Side-chain choices for a minibinder against a bacterial DUF2399 domain-containing protein

This site on a bacterial DUF2399 domain-containing protein posed a mixed chemical problem. It presented a strand edge with backbone groups available for hydrogen bonding, flanked by helices and loops where aromatic and aliphatic side chains lay among charged ones. A binder had to cover the greasy parts without leaving polar groups buried and unpaired.

Target sequence, possibly one domain of the protein: MTVYQASHIKRSRSTKAEIEERRQALFDIVAEMKPMTVRQVFYQATVRGIVEKSEAGYAKVQTDLVHMRRTGEMPYYWLADNTRWQRKPRSYDSIEEALNDTARLYRKALWHDVDAYCEIWLEKDALSGVVYPITSLYDVPLMVSRGYASLSFLHSSAECINDLDVPVFIYHLGDFDPSGVNAGEKIEETLKELAPEADIVFERIAVTPEQIETWNLPTRPTKASDTRAKNFGAISVELDAIAPDDLRDLVESAINEHLPQDQLEILKIAEEEERKQLKIFAGKRT

Starting minibinder, 87 residues: SLLEELIRRAEEIAERHPGVEIEDIKFLEDAEGNRAILISVSFPLSSSASVEEFLRAVAELQELAEEILERADLSDVEILMRLRNRR

This is the structural model for those sequences.
């Protein structure tokens, strides 16, 4: 904007019809992709043309999601970053909860014959609620940090795991920016130097350059104040830009590499059939 | 001590959330002097508490750690949370 405005003026209010249409679209996104963060909802809404990729568009999403949760139109547990602020009722789908409990026990049993330890490291605590359902389902620990964890802390965490006397596989998720890209390469090198006898495999599974291109992820210019901007390039991508289902699929795929594929496939087919039968029974709603 | 206070208050939080247990709380320091608190929290596979209730407990624990660190002028200490199912 040439000649910056003298003040930051809030946009005019949308019409009632525009608000209702937008809220229905946001509801549909969250219902399809839950659990997800408010920021993920915003990114998905911009891709669908529901709001602009701007601070004003984000504020509309925030306001609508707050409204729908307060009025009871949307369950609180659909939004992952909501866990700190409001008490959620206990589960209100006991059939689904029982199915999930059983699924966790079966997957725990599959690990019995696997000579590997797996852990997921997430450098975005707001996304814990998006990822934890998968790691919990597969009985895989989730390490969460708010920002870049130093390499020494990563090594110390891995040493705590090494008592397991099996290969350790660590899958890392974080933003695509100067700190995130360089960290993956340095982590592997440093782990080999500090623990040459430990069998630790480290792999960054999000966000990668391939994902940015393949999924056409929303990008942002690298901030001029980032001291590594000169060496990194002009763009960055938040982990939140990945759709929640894609993020969960990445984590699930990484974990599944270690499990017996034939048994897991049979288990998933049986679970889907059982879910159908229980929904038919429960759908009669006695 | 700070660690003793954190442990005590973390156990009080866990008591308010069915199935949640504090497995360990460690203060870590690397060779360069960077510091962290690692809080390891577990949730039983067959708990009556929902995944969302567990994550709420985790958020409370993180807020507690932030409070204690800020009070002690240790805001540069990183908070690490390890979440797992109980064996």
């Amino acid at each position: 904007m040439t000649v910056y405005q003298a003040s930051h003026i809030k946009r005019s209010r949308s019409t009632k019809a525009e608000i209702e249409e937008r809220r229905q679209a946001l509801f549909d996104i969250v219902a399809e992709m839950k659990p997800m963060t408010v920021r993920q909802v915003f990114y998905q809404a911009t891709v669908r043309g529901i709001v602009e990729k701007s601070e004003a568009g984000y504020a509309k999403v925030q306001t609508d999601l707050v409204h729908m949760r307060r009025t009871g139109e949307m369950p609180y547990y659909w939004l992952a970053d909501n866990t700190r602020w409001q008490r959620k009722p206990r589960s209100y789908d006991s059939i689904e909860e029982a199915l999930n409990d059983t699924a966790r026990l079966y997957r725990k049993a599959l690990w019995h014959d696997v000579d590997a330890y797996c852990e997921i490291w997430l450098e975005k605590d707001a996304l814990s609620g998006v990822v934890y359902p998968i790691t919990s389902l597969y009985d895989v620990p989730l390490m969460v940090s708010r920002g870049y964890a130093s390499l020494s802390f990563l090594h110390s965490s891995a040493e705590c795991i090494n008592d397991l006397d099996v290969p350790v596989f660590i899958y890392h998720l974080g933003d695509f920016d100067p700190s995130g890209v360089n960290a993956g390469e340095k982590i592997e090198e440093t782990l080999k130097e500090l623990a040459p006898e430990a069998d630790i495999v480290f792999e960054r599974i999000a966000v990668t350059p391939e994902q940015i291109e393949t999924w056409n992820l929303p990008t942002r210019p690298t901030k001029a104040s980032d001291t590594r901007a000169k060496n990194f390039g002009a763009i960055s991508v938040e982990l939140d830009a990945i759709a929640p289902d894609d993020l969960r699929d990445l984590v699930e795929s990484a974990i599944n590499e270690h499990l017996p594929q034939d048994q897991l496939e049979i288990l998933k087919i049986a679970e889907e059939e059982e879910r159908k039968q229980l929904k038919i029974f429960a759908g009669k709603r006695t | 001590s700070l660690l003793e206070e954190l442990i005590r208050r973390a156990e009080e939080i866990a008591e308010r959330h069915p199935g949640v247990e504090i497995e360990d709380i460690k203060f870590l320091e690397d060779a360069e002097g960077n510091r962290a608190i690692l809080i390891s929290v577990s949730f039983p596979l067959s708990s009556s508490a929902s995944v969302e209730e567990f994550l709420r407990a985790v958020a409370e624990l993180q807020e507690l750690a932030e409070e204690i660190l800020e009070r002690a002028d240790l805001s540069d200490v990183e908070i690490l949370m390890r979440l797992r199912n109980r064996r």

Nothing was measured in a lab; the structures and outcomes alike were computed by a prediction model. Each variant was built on the best design so far, called the template, and compared with it.

1. Ser48→Asp, in a binder loop, left the design about as likely to bind, by the model. Serine had only grazed target Glu97. The aspartate made a backbone hydrogen bond with target Arg90, and binder Glu63 gained a salt bridge to target Arg84. Such polar pairings may only have repaid the cost of shedding water. The template kept Ser48.

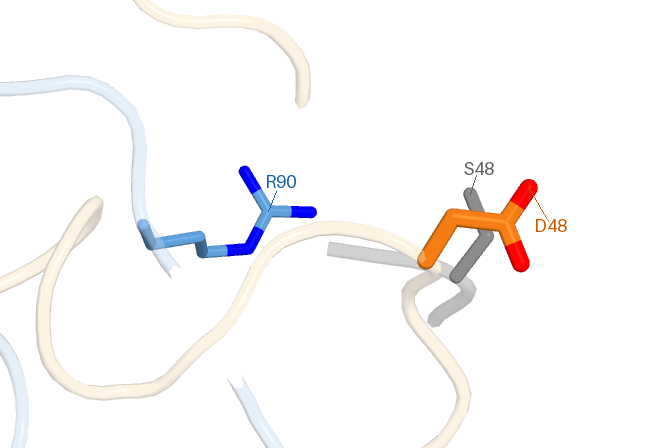
Ser48→Asp beside target Arg90, with the old side chain in gray, the new one in orange and target residues in blue. Throughout, dashed lines are the polar contacts of just the one model drawn; the description keeps to bonds found in a majority of the models.

2. Met81→Trp, in the binder's third strand, made binding far less likely in the model. Methionine had paired its backbone with that of target Val144, and with tryptophan the binder could not be placed reliably. Although that hydrogen bond needed no particular side chain, the bulky indole probably did not fit while the strands stayed paired. Met81 was retained.

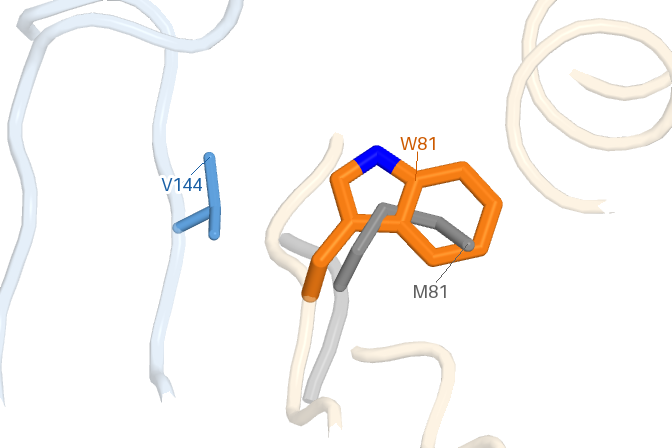
Met81→Trp, shown with target Val144.

3. Asn85→Arg, further along that strand, was less likely to bind, by the model. Asparagine had hydrogen-bonded to target Tyr132, Ser136 and Asp139, including the backbone of Ser136. The arginine variant had no dependable docking position. A short amide can both donate and accept hydrogen bonds, and a long, positive donor presumably could not reproduce that network. The substitution was dropped.

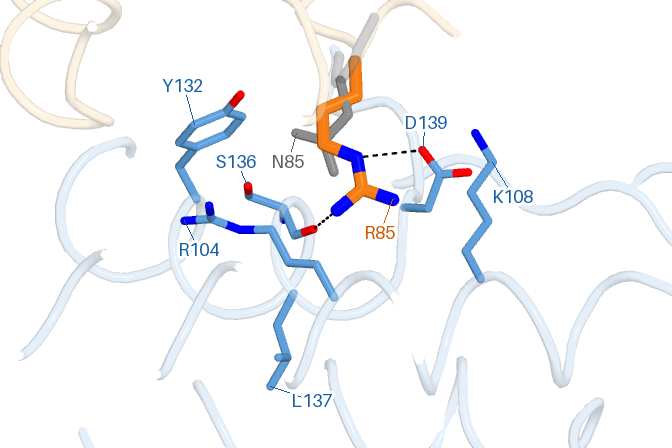
Asn85→Arg among target Arg104, Lys108, Tyr132, Ser136 and Asp139.

4. Ser47→Gly, in the binder loop, raised the predicted likelihood of binding. Both residues made only glancing contact with target Asp101, but neighboring binder Ser46 now rested against that aspartate. Glycine allows backbone angles that other residues disfavor, so it may have let the loop settle closer to the target helix. This variant became the template.

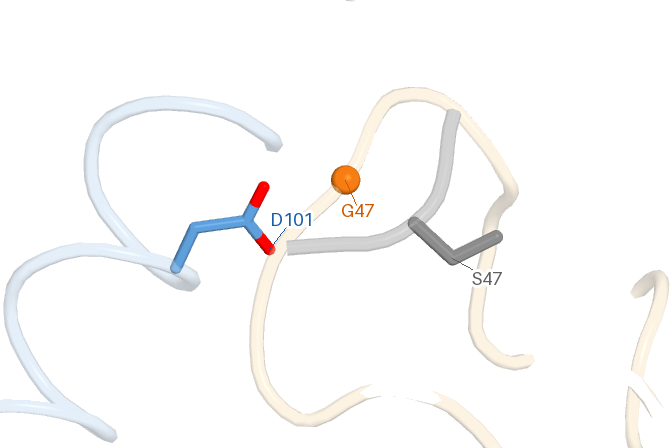
Ser47→Gly next to target Asp101.

5. With Leu83→Phe, in the binder's third strand, the model found binding far less likely. Leucine had done two jobs, packing against target Tyr132 and Leu142 while pairing backbones with Leu142. No trustworthy complex emerged with phenylalanine. Both side chains are hydrophobic, which suggested a problem of shape, with a rigid ring crowding the space beside the paired strands. Leu83 stayed.

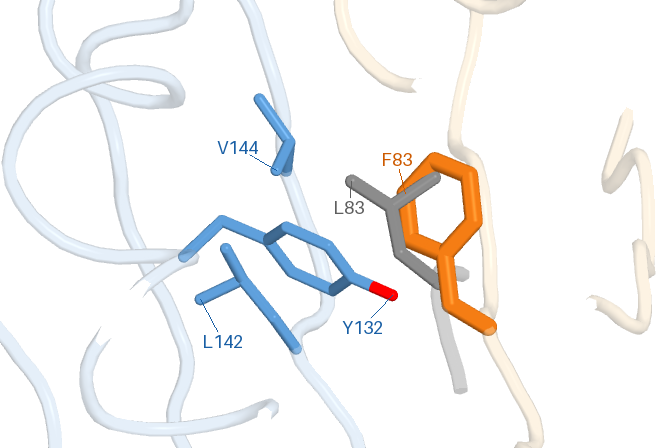
Leu83→Phe, with the variant laid onto the earlier design's pose, beside target Tyr132, Leu142 and Val144.

6. Glu52→Arg and Arg56→Tyr, together in the binder's second helix, gave a design far less likely to bind, by the model. Glu52 had lain against target Tyr77, and Arg56 against target Arg87 despite their like charges. The variant's placement was too uncertain to read contacts from. Any relief of that repulsion was apparently outweighed, but neither substitution could be blamed individually. Both were discarded.

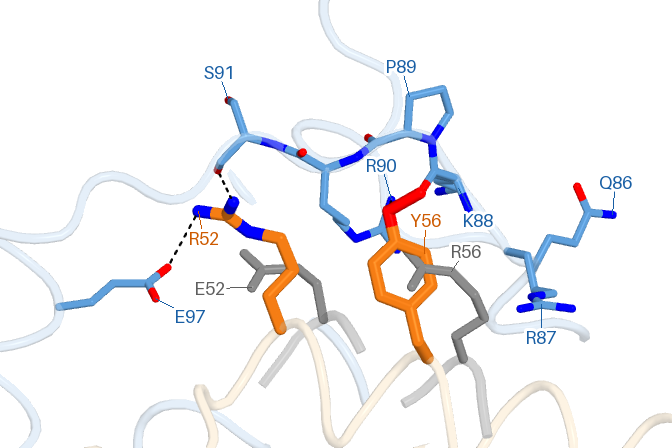
Glu52→Arg and Arg56→Tyr near target Gln86, Arg87, Lys88, Arg90 and Glu97.

7. Leu28→Tyr, in the binder's first strand, lowered the modelled likelihood of binding. Leucine had leaned on target Phe153, whereas tyrosine lay against target Ser156, and binder Ala36 also lost touch with Phe153. The larger, stiffer side chain may have disturbed how this side of the sheet met the target helix. The template was unchanged.

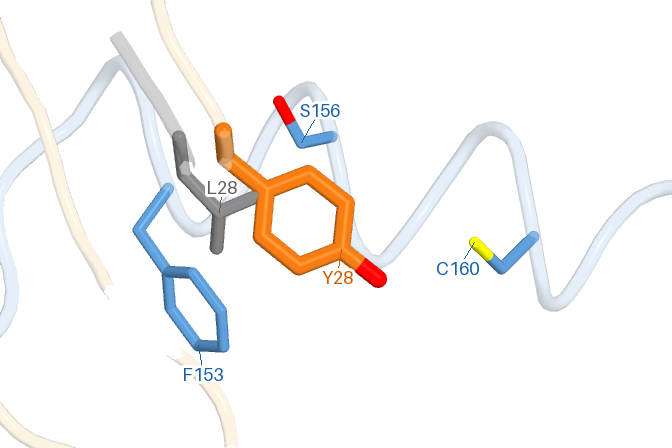
Leu28→Tyr with target Phe153, Ser156 and Cys160.

8. Leu45→Ile, in the binder loop, was more likely to bind, by the model. Both isomers made a backbone hydrogen bond to target Arg104 and nestled against target Arg104, Leu105 and Lys108. Arginine and lysine have long hydrocarbon stems, so this charged patch could suit an aliphatic partner. Binder Arg87 gained contact with target Lys108, though the unchanged contacts at position 45 did not explain the preference. Ile45 was carried forward.

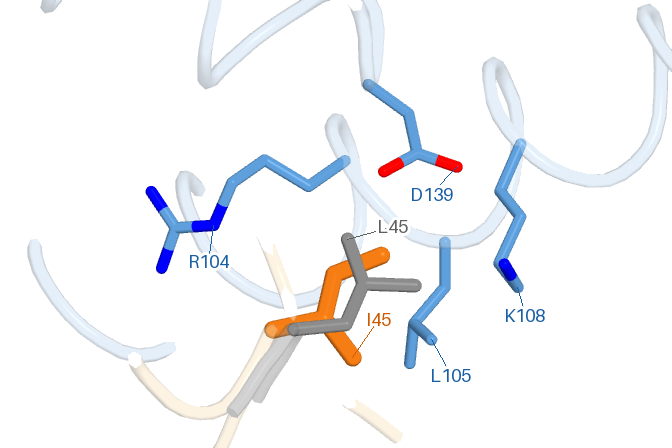
Leu45→Ile beside target Arg104, Leu105, Lys108 and Asp139.

9. Leu55→Ile in the binder's second helix, combined with Leu83→Gln in its third strand, sharply reduced the predicted chance of binding. Leu55 had covered target Ser128, Gly129 and Tyr132, while Leu83 had met target Tyr132 and Leu142. The model found no convincing arrangement for the variant. A polar amide in a hydrophobic contact could have been costly, as could a beta-branched residue in a helix, and the two effects were not separated. Both leucines stayed.

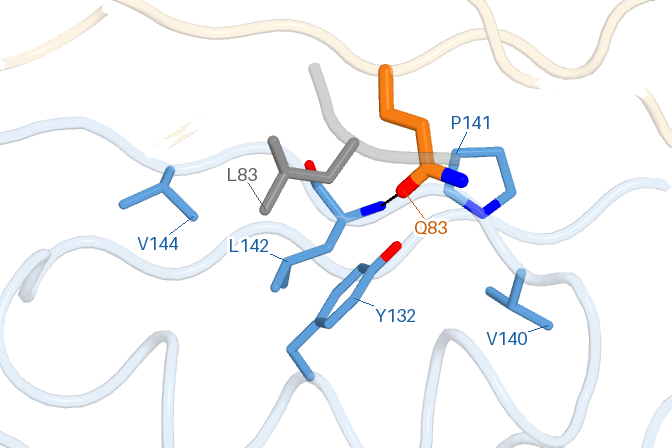
Leu83→Gln among target Tyr132, Val140, Pro141, Leu142 and Val144.

10. Val51→Leu, in the binder's second helix, made no real difference to predicted binding. Leucine kept valine's contact with target Tyr132 and also reached target Pro133. Binder Arg84 gained a backbone hydrogen bond to Tyr132, and binder Asn85 settled against target Ser136. However, binder Leu55, Ala59 and Arg87 lost contact with target Ser128, Asn82 and Lys108, respectively. The gains and losses seemed to cancel, and Val51 remained.

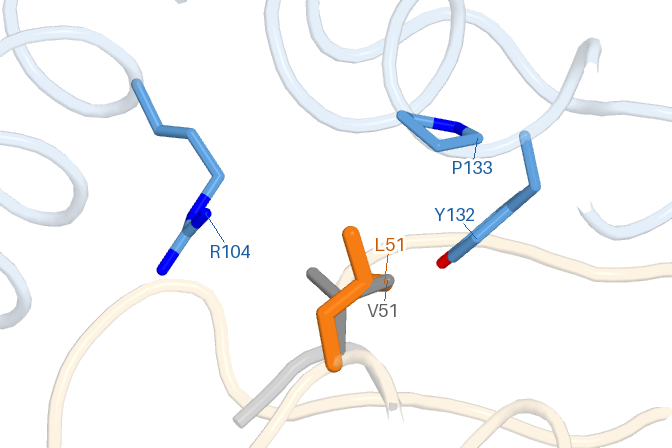
Val51→Leu with target Arg104, Tyr132 and Pro133.

11. After Asp30→Trp, in the binder's first strand, the model rated binding about as likely as before. Aspartate had hydrogen-bonded to target Ser150 and touched target Ser152. Tryptophan kept the Ser152 contact and both packed against and hydrogen-bonded to target His155. Among other shifts, binder Leu28 and Ala36 came away from target Phe153, so the large ring appeared to trade one set of contacts for another. The template kept Asp30.

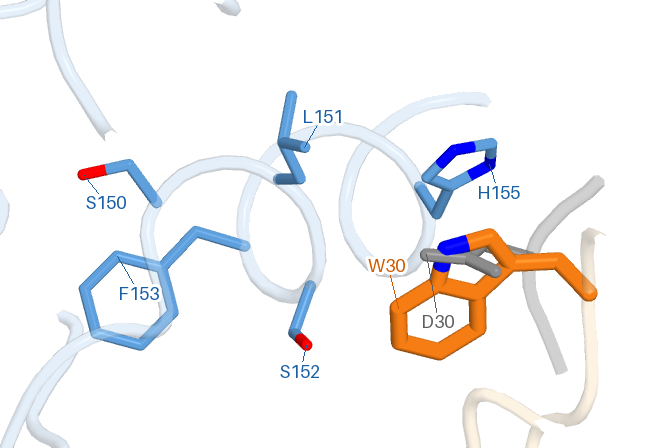
Asp30→Trp near target Ser150, Ser152, Phe153 and His155.

12. Phe43→His in the binder's second strand and Ile79→Val in its third made the design more likely to bind, by the model. Phenylalanine had scarcely reached target Tyr132, whereas histidine lay against it and formed a hydrogen bond, as a ring with polar nitrogens can. Position 79 still only skimmed target Val144, Ser145 and Arg146. A few contacts lapsed, including the hydrogen bond from binder Asp30 to target Ser150. The new tyrosine interaction was a plausible cause, but neither substitution was tested alone. Both entered the template.

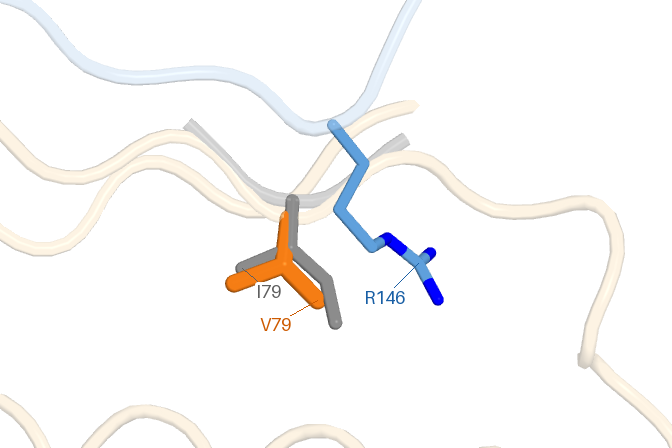
Ile79→Val beside target Arg146.

13. Ile45→Ala, in the binder loop, left the design less likely to bind, according to the model. Isoleucine had engaged target Arg104, Leu105 and Lys108, but alanine held no lasting contact, losing even the backbone hydrogen bond to Arg104. A methyl group was probably too short to anchor the loop there. Added packing by binder Leu55 and Asn85 did not compensate, and Ile45 was kept.

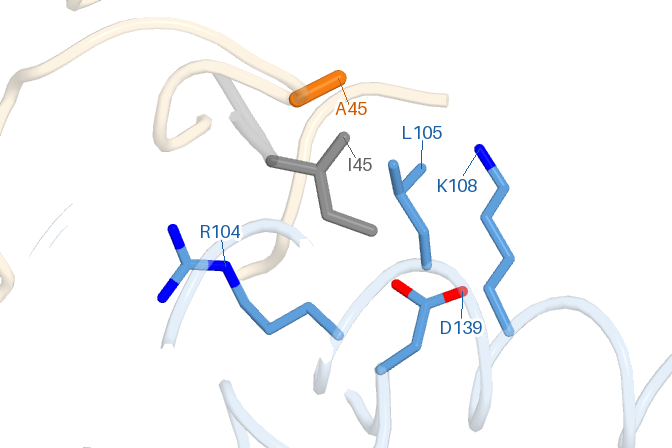
Ile45→Ala with target Arg104, Leu105, Lys108 and Asp139.

14. Ala31→Leu in a binder loop, Glu53→Asp in the second helix and Leu80→Met in the third strand together increased the modelled chance of binding. Positions 31 and 53 had no persistent target contact before or after. Leu80 had touched target Ser145 and Phe153, while methionine spanned target Met143, Ser150 and Phe153. Its flexible, unbranched chain may have fitted this largely hydrophobic patch better, although indirect effects of the other two could not be excluded. All three were carried forward.

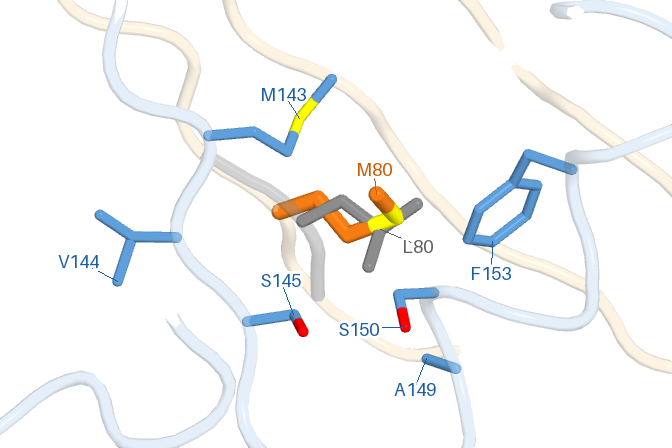
Leu80→Met among target Met143, Ser145, Ser150 and Phe153.

15. Leu28→Met, in the binder's first strand, was about as likely to bind as the template, by the model. In this template leucine rested on target Ser156, and methionine contacted target Phe153 instead. Taken with the earlier tyrosine, this suggested that a moderately sized nonpolar side chain mattered more than which target residue it touched. Leu28 remained.

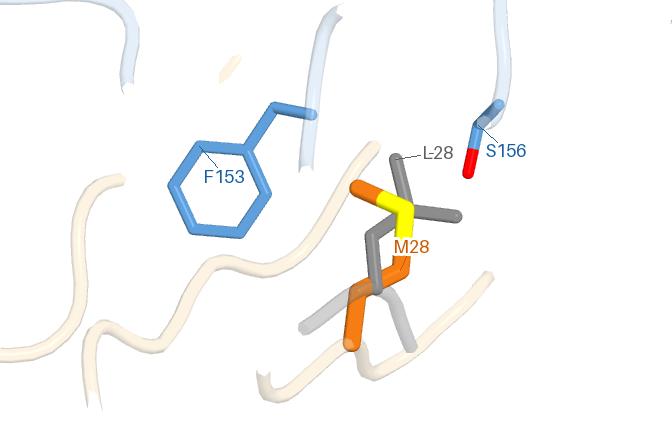
Leu28→Met beside target Phe153 and Ser156.

16. Ile45→His, in the binder loop, made predicted binding far less likely. Histidine kept none of isoleucine's hold on target Arg104, Leu105 and Lys108. Binder Ser46 also left target Asp101, and binder His43 lost both its packing and its hydrogen bond with target Tyr132. A flat, polar ring probably suited the aliphatic stems poorly and unsettled its neighbors, which would explain a greater cost than alanine's. The substitution was rejected.

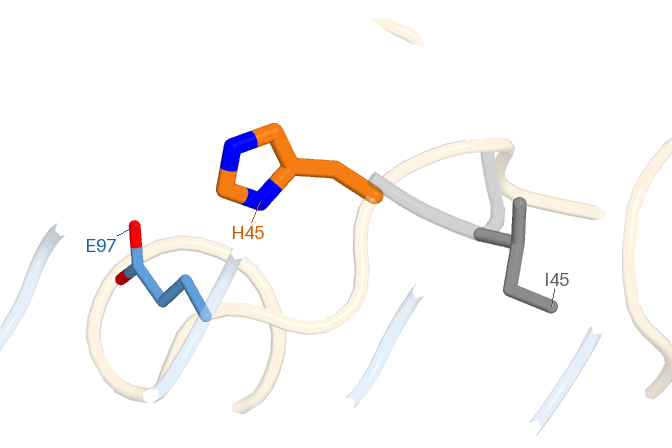
Ile45→His, with the old binder laid onto the new pose, shown with target Glu97.

17. Met80→His with Arg82→Ile, both in the binder's third strand, was far less likely to bind, by the model. Histidine stayed against target Phe153, touched target Ser145 and hydrogen-bonded to target Ser150, but gave up target Met143. Isoleucine packed against Met143 and Phe153, yet could not replace arginine's salt bridge to target Glu119 or its hydrogen bond to target Tyr117. Binder Leu38 and Glu78 also lost contacts. Removing arginine's polar interactions was a plausible cause, though its share was not isolated. Neither substitution was kept.

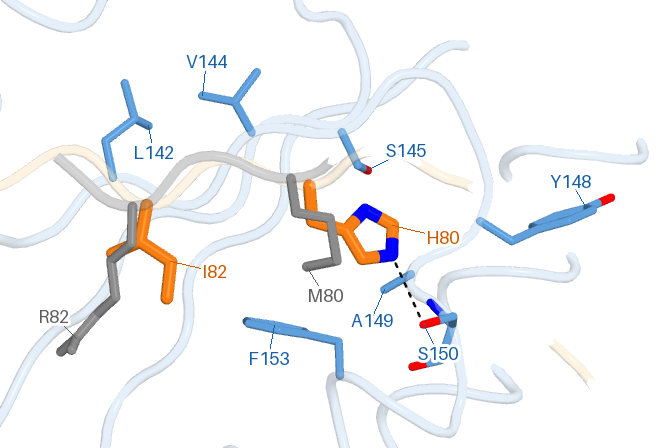
Met80→His and Arg82→Ile near target Leu142, Val144, Ser145, Ser150 and Phe153.

The best design overall was variant 14, which carried Ala31→Leu, Phe43→His, Leu45→Ile, Ser47→Gly, Glu53→Asp, Ile79→Val and Leu80→Met. By the model, it was far more likely to bind than the starting design, and its interface was predicted with confidence.

Final sequence: SLLEELIRRAEEIAERHPGVEIEDIKFLEDLEGNRAILISVSHPISGSASVEDFLRAVAELQELAEEILERADLSDVEVMMRLRNRR

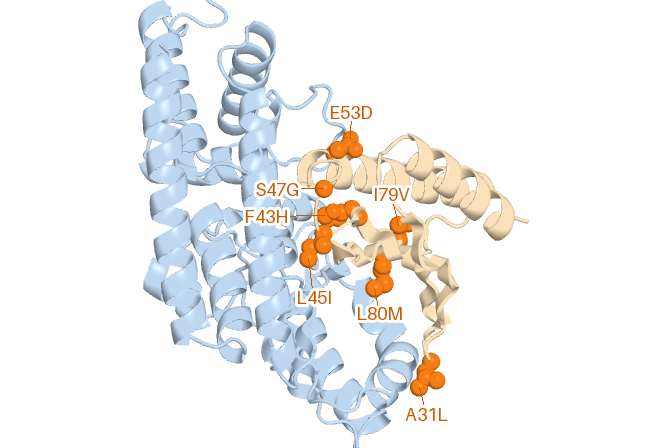
The whole final complex, with the target in pale blue, the binder in pale orange and side chains that differ from the start as orange spheres.

The predictions favored a binder whose third strand paired with the target's strand edge, joining binder Met81 to target Val144 and binder Leu83 to target Leu142. Along that strand, the preferred designs had a flexible hydrophobic residue at 80, an arginine at 82 facing target Glu119 and Tyr117, and a short amide at 85 for target Ser136 and Asp139. They surrounded target Tyr132 with binder Val51, Phe54, Leu55 and Leu83, plus a hydrogen-bonding histidine at 43. In the binder loop, they had isoleucine at 45 against target Arg104, Leu105 and Lys108, and glycine at 47. The evidence for positions 43, 80 and 82 came only from combined substitutions.

The predictions disfavored large aromatic rings at binder positions 28, 81 and 83, arginine at 85, and a very small or polar side chain at 45. They also disfavored the paired substitutions at 52 and 56, 55 and 83, and 80 and 82. New contacts from binder positions 30, 48 and 51 brought no predicted benefit, so the model appeared to reward a close fit along the strand and loop more than extra reach elsewhere.